Student: Which surface does this nanobody cover? Its target is a putative ATP-dependent zinc protease domain-containing protein from the DPANN group.

Target sequence: MGEYKTLNGKILIGLTEKVNIEHDNGKKNVIAKIDTGATKSSIDTNLAAELRLGPVIKSKLVKSAHGSKLRPIIEATIELAGKNIKSEFTLADRDHMKYRILIGQNILRNGFLIDPGK

Starting nanobody: QVQLVETGGGLVQPGGSLRLSCTASGFTITTKIMHWVRQAPGKGLEWLSSILAALNFTSYADSVKGRFTISRDNAKNTLYLQMNSLQPDDTAVYFCAREFVYDDGDSEEYWGQGTQVTVSS

Predicted starting complex, target first:
């Protein structure tokens, strides 16, 4: 994309980025949190429902202090900084969070560098 | 205000069936990951089943697979747990829960008050 700089073949992105998430009848533009501390990417369940994403392809049971928690996993395609990436996303209730999509290491390893000043 | 209210517990003989209900207010259950858990006397919480209705997803713990069925009625904003072939070790307080997560990996839950299920001759 014309508005993204590169360094050594990697695309420079900030701590948040506009992404397009693909679904059957189009794209949804949202602002995503870029999180180098997260190993997995995540999509809010309300957004997944709005866009009719899925199907759930697997799930992971995560232990917590209050018992076990279920994390369903879907596959989805996003456009991040002009690059289309098909990847796994956990589904989680992020209704109380500022960003409905979190982009983690599983996506960021696909040719991105993070500039917090951007 | 988010509220969850479980009903339908009671005393049942071994081999019997019960259907638990969980009525939600303050949010719509269809787009949330909803859970059934139980706590037997003197034990910790045991996850039983989850549903994400908007994506037609359900999952069960091995201990209840084939005997319990999670479902919902979206018009009534109500979650169900159909429990068949009940045995004495299914005796517990049963809770429904809505889980949500924070970016740091922590989660919190809204819980109901629970409903007692007792399986006894």
């Amino acid at each position: 994309m014309g508005e993204y700089k590169t360094l050594n073949g990697k695309i420079l992105i900030g701590l948040t980025e506009k992404v397009n998430i693909e679904h059957d009848n189009g794209k949804k533009n949202v602002i995503a949190k870029i999180d180098t501390g997260a190993t997995k990417s995540s999509i809010d369940t309300n957004l997944a429902a709005e866009l009719r994403l899925g199907p759930v392809i697997k799930s992971k049971l995560v232990k917590s202090a209050h018992g076990s928690k279920l994390r369903p996993i879907i596959e989805a395609t996003i456009e991040l900084a002009g690059k289309n990436i098909k990847s796994e996303f956990t589904l989680a209730d992020r209704d109380h969070m500022k960003y409905r999509i979190l982009i983690g290491q599983n996506i960021l390893r696909n040719g991105f560098l993070i500039d917090p000043g951007k | 205000q988010v509220q969850l209210v479980e009903t339908g517990g009671g005393l049942v003989q071994p081999g019997g069936s019960l259907r638990l209900s969980c009525t939600a207010s303050g949010f719509t259950i269809t787009t949330k990951i909803m859970h059934w858990v139980r706590q037997a006397p003197g034990k910790g919480l045991e996850w039983l089943s989850s549903i994400l209705a908007a994506l037609n997803f359900t999952s069960y713990a091995d201990s209840v697979k084939g005997r319990f069925t999670i479902s919902r009625d979206n018009a009534k904003n109500t979650l169900y747990l159909q429990m068949n072939s009940l045995q004495p070790d299914d005796t517990a307080v049963y809770f429904c829960a809505r889980e949500f997560v924070y970016d740091d990996g922590d989660s919190e839950e809204y819980w109901g008050q629970g409903t007692q299920v007792t399986v006894s001759s």

Tutor: It covers a short target helix around Thr45 to Ala49, strands carrying Ser59 and Lys69 to Pro72, and the loop from Asp93 to Met97. Numbering is sequential along each chain, without an antibody scheme. All structures and binding outcomes here are computed, not measured. Each variant is compared with the best design so far, called the reference.

Student: Would you keep or drop the variant with alanine in place of Leu55?

Tutor: Drop it; predicted binding suffers. This CDR2 leucine rests against target Ala49, which alanine may be too short to reach. The variant has no reliably modelled placement.

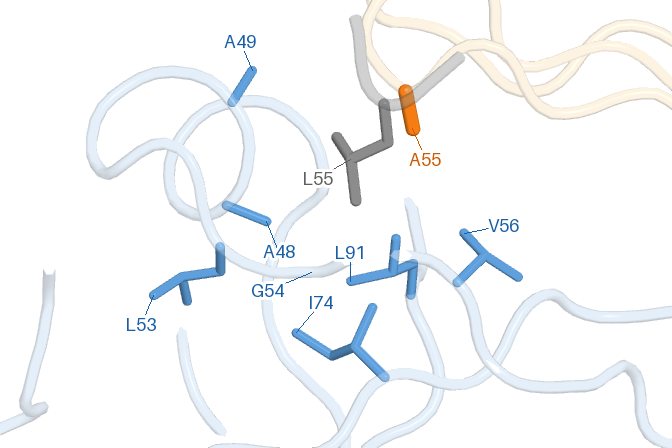
Alanine (orange) in place of Leu55 (gray), with target residues including Ala49, Val56 and Leu91 in blue. The close-ups each come from a single predicted structure, whose polar contacts are dashed; a bond that most other predictions lack is treated as absent in the text.

Student: What's the binding outcome of histidine in place of Phe57?

Tutor: A predicted reduction. Phe57, also in CDR2, lies against target Val56, Ser59, Leu70 and Pro72. Histidine's contacts are uncertain, but a smaller, more polar ring probably suits this largely hydrophobic patch less well.

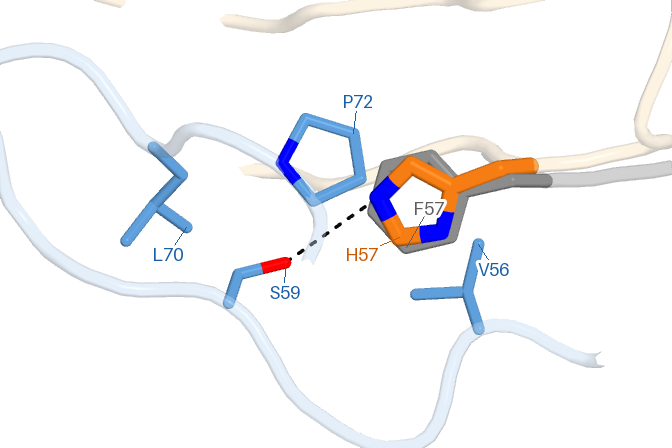
Histidine in place of Phe57, with target Val56, Ser59, Leu70 and Pro72.

Student: Would glutamine in place of Ser107 make the binder better?

Tutor: Probably not; predicted binding looks unchanged. This CDR3 serine only grazes target Lys69 and Arg71, and glutamine only grazes Ser64 and Arg71. Serine stays.

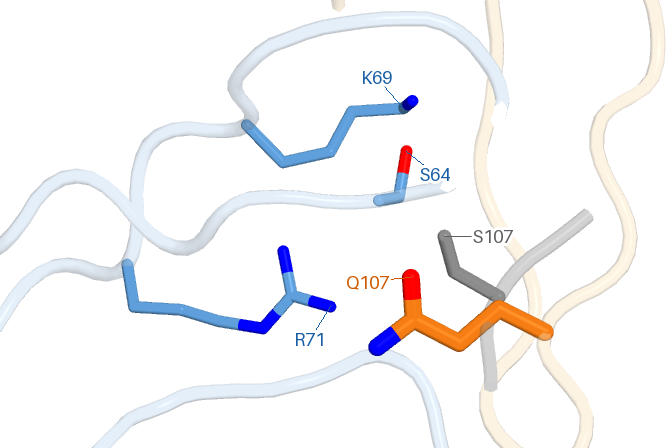
Glutamine in place of Ser107, with target Ser64, Lys69 and Arg71.

Student: Suppose lysine stands in place of Ser50. Is the binder poorer?

Tutor: Yes, it is predicted to be far poorer. The small CDR2 serine sits against target Leu70. No dependable pose emerges with lysine, whose long, positive side chain may be crowded there or repelled by target Lys69 and Arg71.

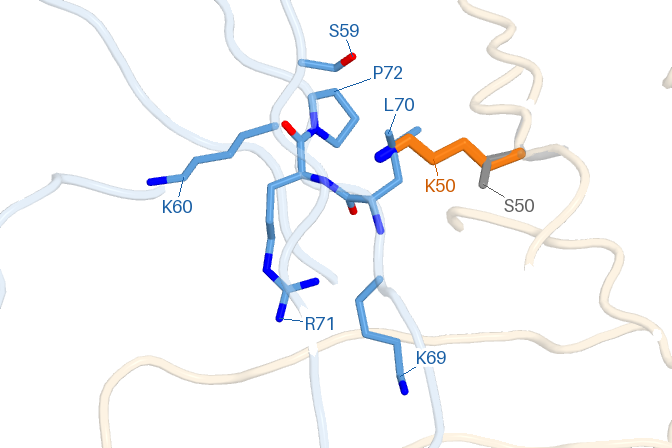
Lysine in place of Ser50, laid onto the reference's pose, with target Lys69, Leu70 and Arg71.

Student: With serine in place of Lys32, is the complex more or less stable?

Tutor: Less stable, by prediction. Lys32 in CDR1 hydrogen-bonds to target Asn46 and forms salt bridges with Asp93 and Asp95. The variant's placement is uncertain, but uncharged serine cannot make those bridges, which may explain the loss.

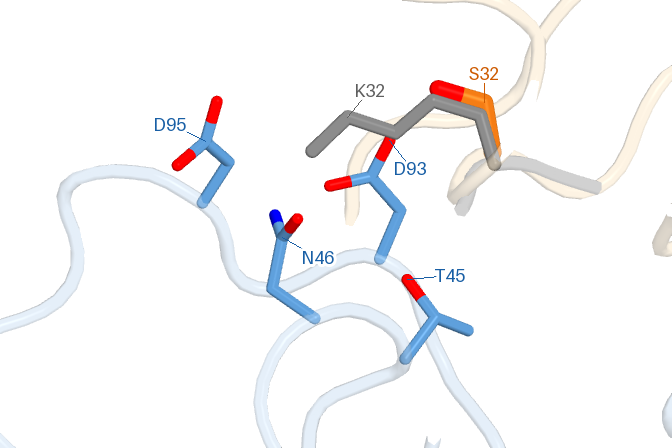
Serine in place of Lys32, with target Asn46, Asp93 and Asp95.

Student: Does leucine in place of Ile33, together with methionine in place of Phe57, favour or disfavour binding?

Tutor: The pair strongly disfavours predicted binding. Ile33 in CDR1 touches target Thr45 and shares Pro72 with the binder's Phe57. Reshaping both side chains may spoil that fit, but the new contacts are unclear and neither change can be blamed alone.

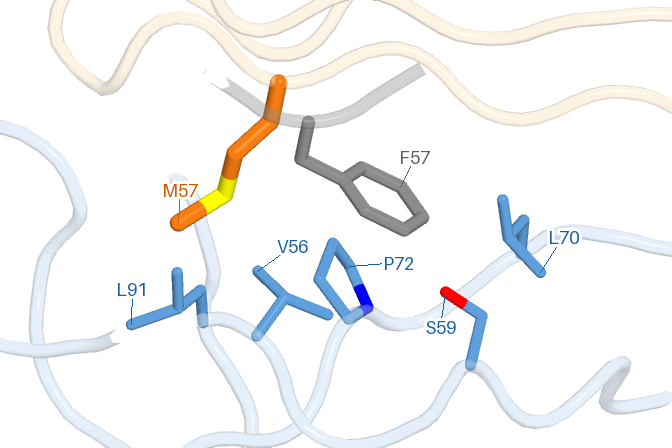
Methionine in place of Phe57, with target Val56, Leu70 and Pro72.

Student: Would you keep or drop arginine in place of Phe100?

Tutor: Keep it; predicted binding improves greatly, and this becomes the reference. Both CDR3 side chains lie against target Asp93 and His96, so the contacts alone don't explain the gain. Plausibly, a positive charge suits the loop carrying Asp93 and Asp95.

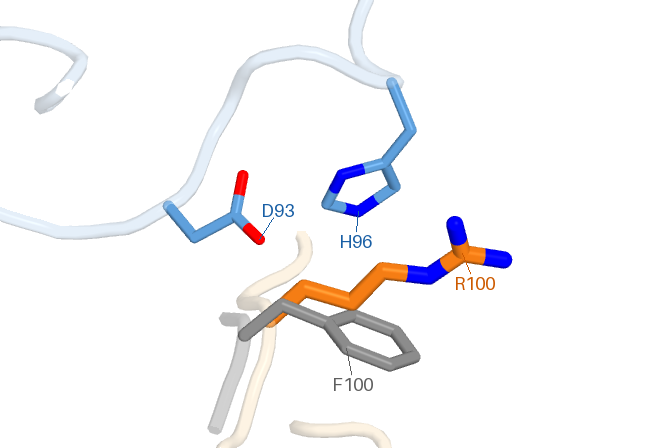
Arginine in place of Phe100, with target Asp93 and His96.

Student: What comes of phenylalanine in place of His35 plus serine in place of Asp103?

Tutor: A reduction in predicted binding. In CDR1, histidine touches target Lys69 and Leu70, phenylalanine only Lys69. In CDR3, Asp103 forms salt bridges with target Lys33 and Arg94 and touches Met97, whereas serine makes no lasting contact. Elsewhere, binder Glu99 gains a bridge to Lys69, while Arg100 leaves Asp93. Either change could be responsible.

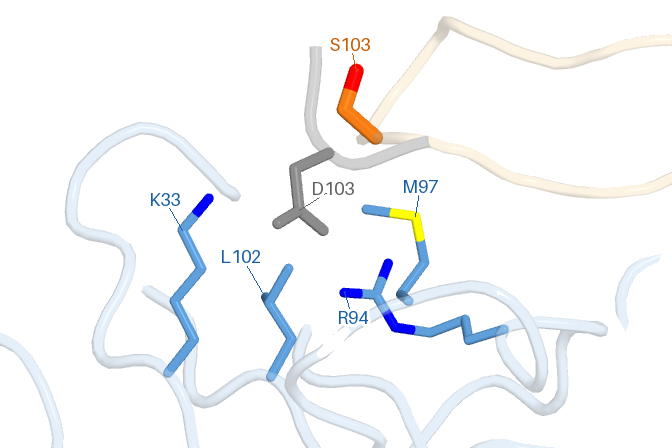
Serine in place of Asp103, with target Lys33, Arg94 and Met97.

Student: Would phenylalanine in place of Leu55, with tryptophan in place of Phe57, improve the binder?

Tutor: Probably, yes; predicted binding improves, and both enter the reference. Leu55 touches target Ala49 and Val56, and phenylalanine adds Ala48 and Leu91. Tryptophan retains Val56, Leu70 and Pro72, adds Arg71, and hydrogen-bonds to target Ser59. Neighbouring contacts shift too. The larger side chains may cover this surface more fully, though the credit cannot be divided.

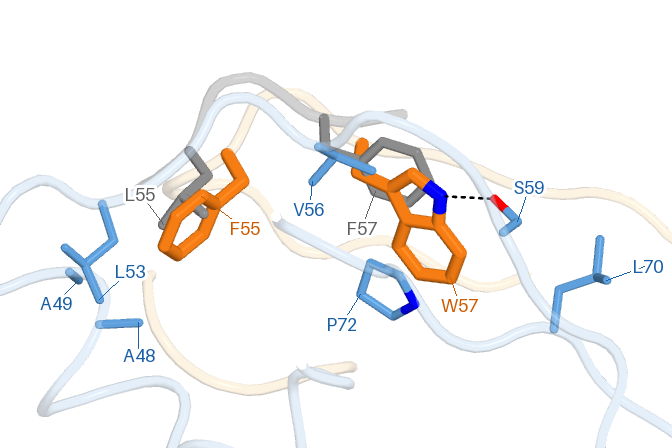
Phenylalanine in place of Leu55 and tryptophan in place of Phe57, with target Ala48, Ala49, Val56, Ser59 and Leu70.

Student: Suppose valine sits in place of Phe55. Does the binder become poorer?

Tutor: Yes, far poorer in the prediction. Valine still touches target Val56 and Leu91 but loses Ala48 and Ala49. As with alanine earlier, a short side chain seems unable to reach the helix.

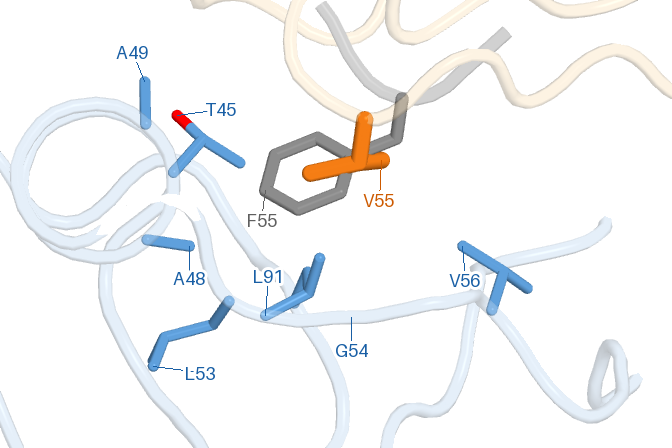
Valine in place of Phe55, with target Ala48, Ala49, Val56 and Leu91.

Student: With phenylalanine in place of Trp57 and tyrosine in place of Val101, is the complex more or less stable?

Tutor: Much less stable, as modelled. Phenylalanine still touches target Ser59 but loses the hydrogen bond, along with Leu70 and Arg71. In CDR3, tyrosine preserves valine's contact with target Ala92 and its backbone hydrogen bonds to Asp93 and His96, although neighbouring Arg100 loses Asp93. Both changes may contribute.

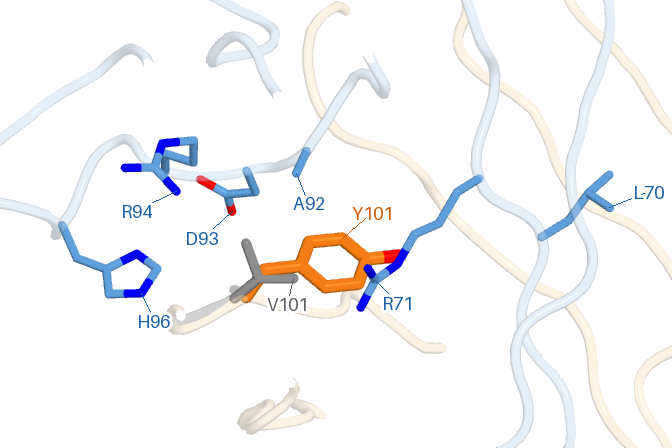
Tyrosine in place of Val101, with target Ala92, Asp93 and His96.

Student: Comment on whether leucine in place of Ile33, plus methionine in place of Glu99, favours or disfavours binding.

Tutor: It disfavours predicted binding by a wide margin. Leucine keeps target Pro72 but loses Thr45. Methionine, in CDR3, trades salt bridges with target Lys69 and Arg71 for simple contact with Lys69. Binder Thr31 and Trp57 each lose a hydrogen bond, though Arg100 gains a bridge to Asp95. The effects of shape and charge cannot be separated here.

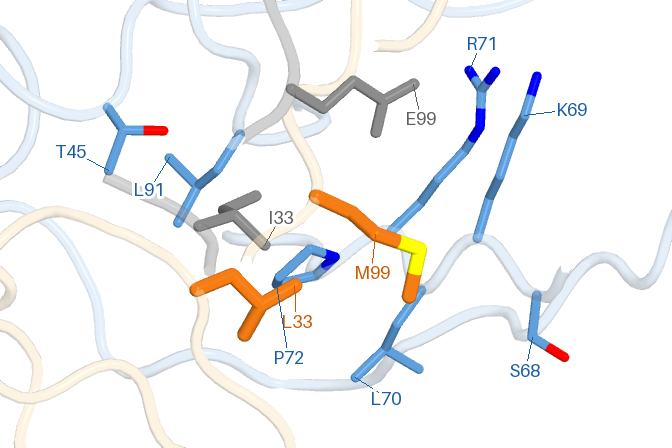
Leucine in place of Ile33 and methionine in place of Glu99, with target Thr45, Lys69, Arg71 and Pro72.

Student: Would you keep or drop tyrosine in place of Phe55?

Tutor: Drop it; expected binding suffers. Tyrosine retains phenylalanine's contacts, adds target Leu53, and hydrogen-bonds to the backbone of Ala48, Ala49 and Leu53. These contacts don't explain the decline; perhaps stripping water from the hydroxyl costs more than the bonds repay.

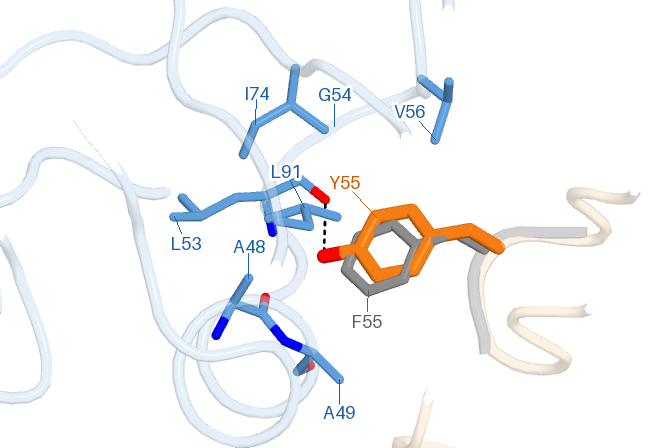
Tyrosine in place of Phe55, with target Ala48, Ala49 and Leu53.

Student: What's the outcome of valine in place of Ile33 with asparagine in place of Asp104?

Tutor: Weaker predicted binding. Valine, like leucine, keeps target Pro72 and loses Thr45. Neither residue at CDR3 position 104 holds a stable contact. That points toward position 33, but removing a charge could also matter.

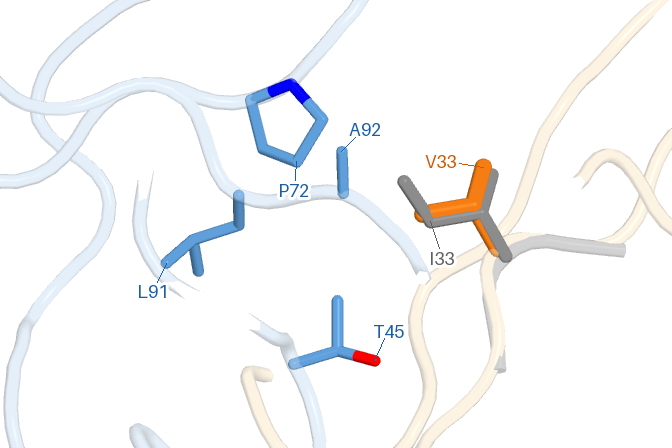
Valine in place of Ile33, with target Thr45 and Pro72.

Student: Would glycine in place of Tyr102 make the binder better?

Tutor: Probably, yes; predicted binding improves, making this the reference. The CDR3 tyrosine rests on target His96 and Met97, while glycine merely brushes Met97. Binder Val101 also loses target Ala92, and Asp103 loses target Lys33. Lost contacts don't explain a gain, though glycine might let the loop settle with less strain.

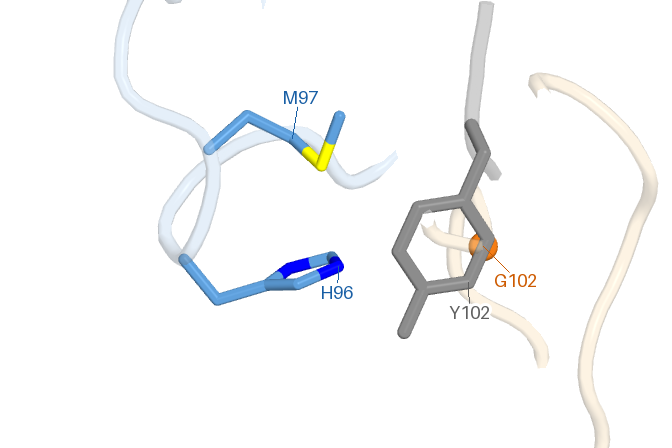
Glycine in place of Tyr102, with target His96 and Met97.

Student: Suppose alanine is in place of Val101. Is the binder poorer?

Tutor: No, it is predicted to be about as good, and valine stays. Alanine loses contact with target Arg94 but keeps the backbone hydrogen bonds to Asp93 and His96, while binder Ser107 gains one to target Lys69. The backbone seems to do most of the work here.

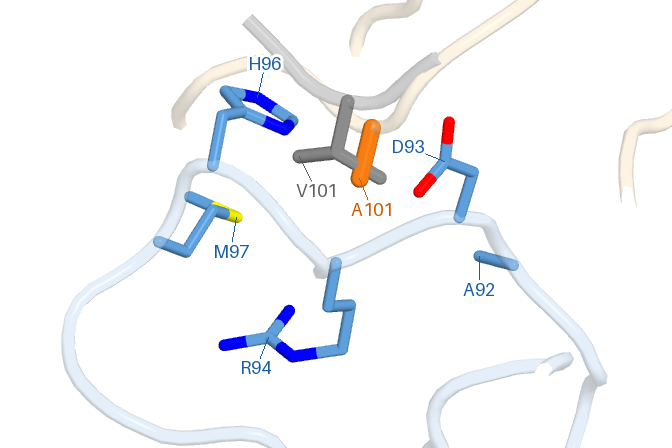
Alanine in place of Val101, with target Asp93, Arg94 and His96.

Student: Which design is best overall?

Tutor: The one carrying Phe55, Trp57, Arg100 and Gly102. It is predicted to bind far better than the start, with a confidently modelled interface.

Its sequence: QVQLVETGGGLVQPGGSLRLSCTASGFTITTKIMHWVRQAPGKGLEWLSSILAAFNWTSYADSVKGRFTISRDNAKNTLYLQMNSLQPDDTAVYFCARERVGDDGDSEEYWGQGTQVTVSS

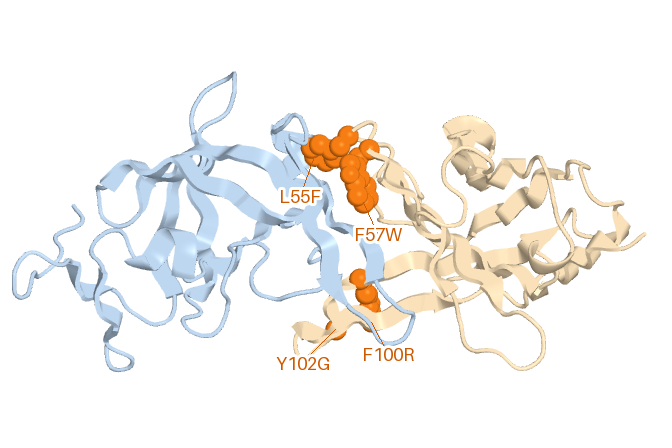
The final complex, target pale blue and binder pale orange, with side chains that differ from the start as orange spheres.

Student: So what does this target want from a binder?

Tutor: The predictions favour large aromatic side chains in CDR2: Phe55 against the target's helix, and Trp57 across target Val56, Leu70 and Pro72. They also favour complementary charges, with binder Lys32, Arg98 and Arg100 near target Asp93, and binder Glu99 and Glu109 near target Lys69. Of these charges, only positions 32 and 100 are tested singly. Isoleucine appears to suit binder position 33, spanning target Thr45 and Pro72, while CDR3 does well with backbone hydrogen bonds at 101 and glycine at 102.

On the binder, the predictions argue against short side chains or tyrosine at 55, histidine at 57, lysine at 50 and serine at 32. Less directly, the paired changes caution against removing the negative charges at 99 and 103.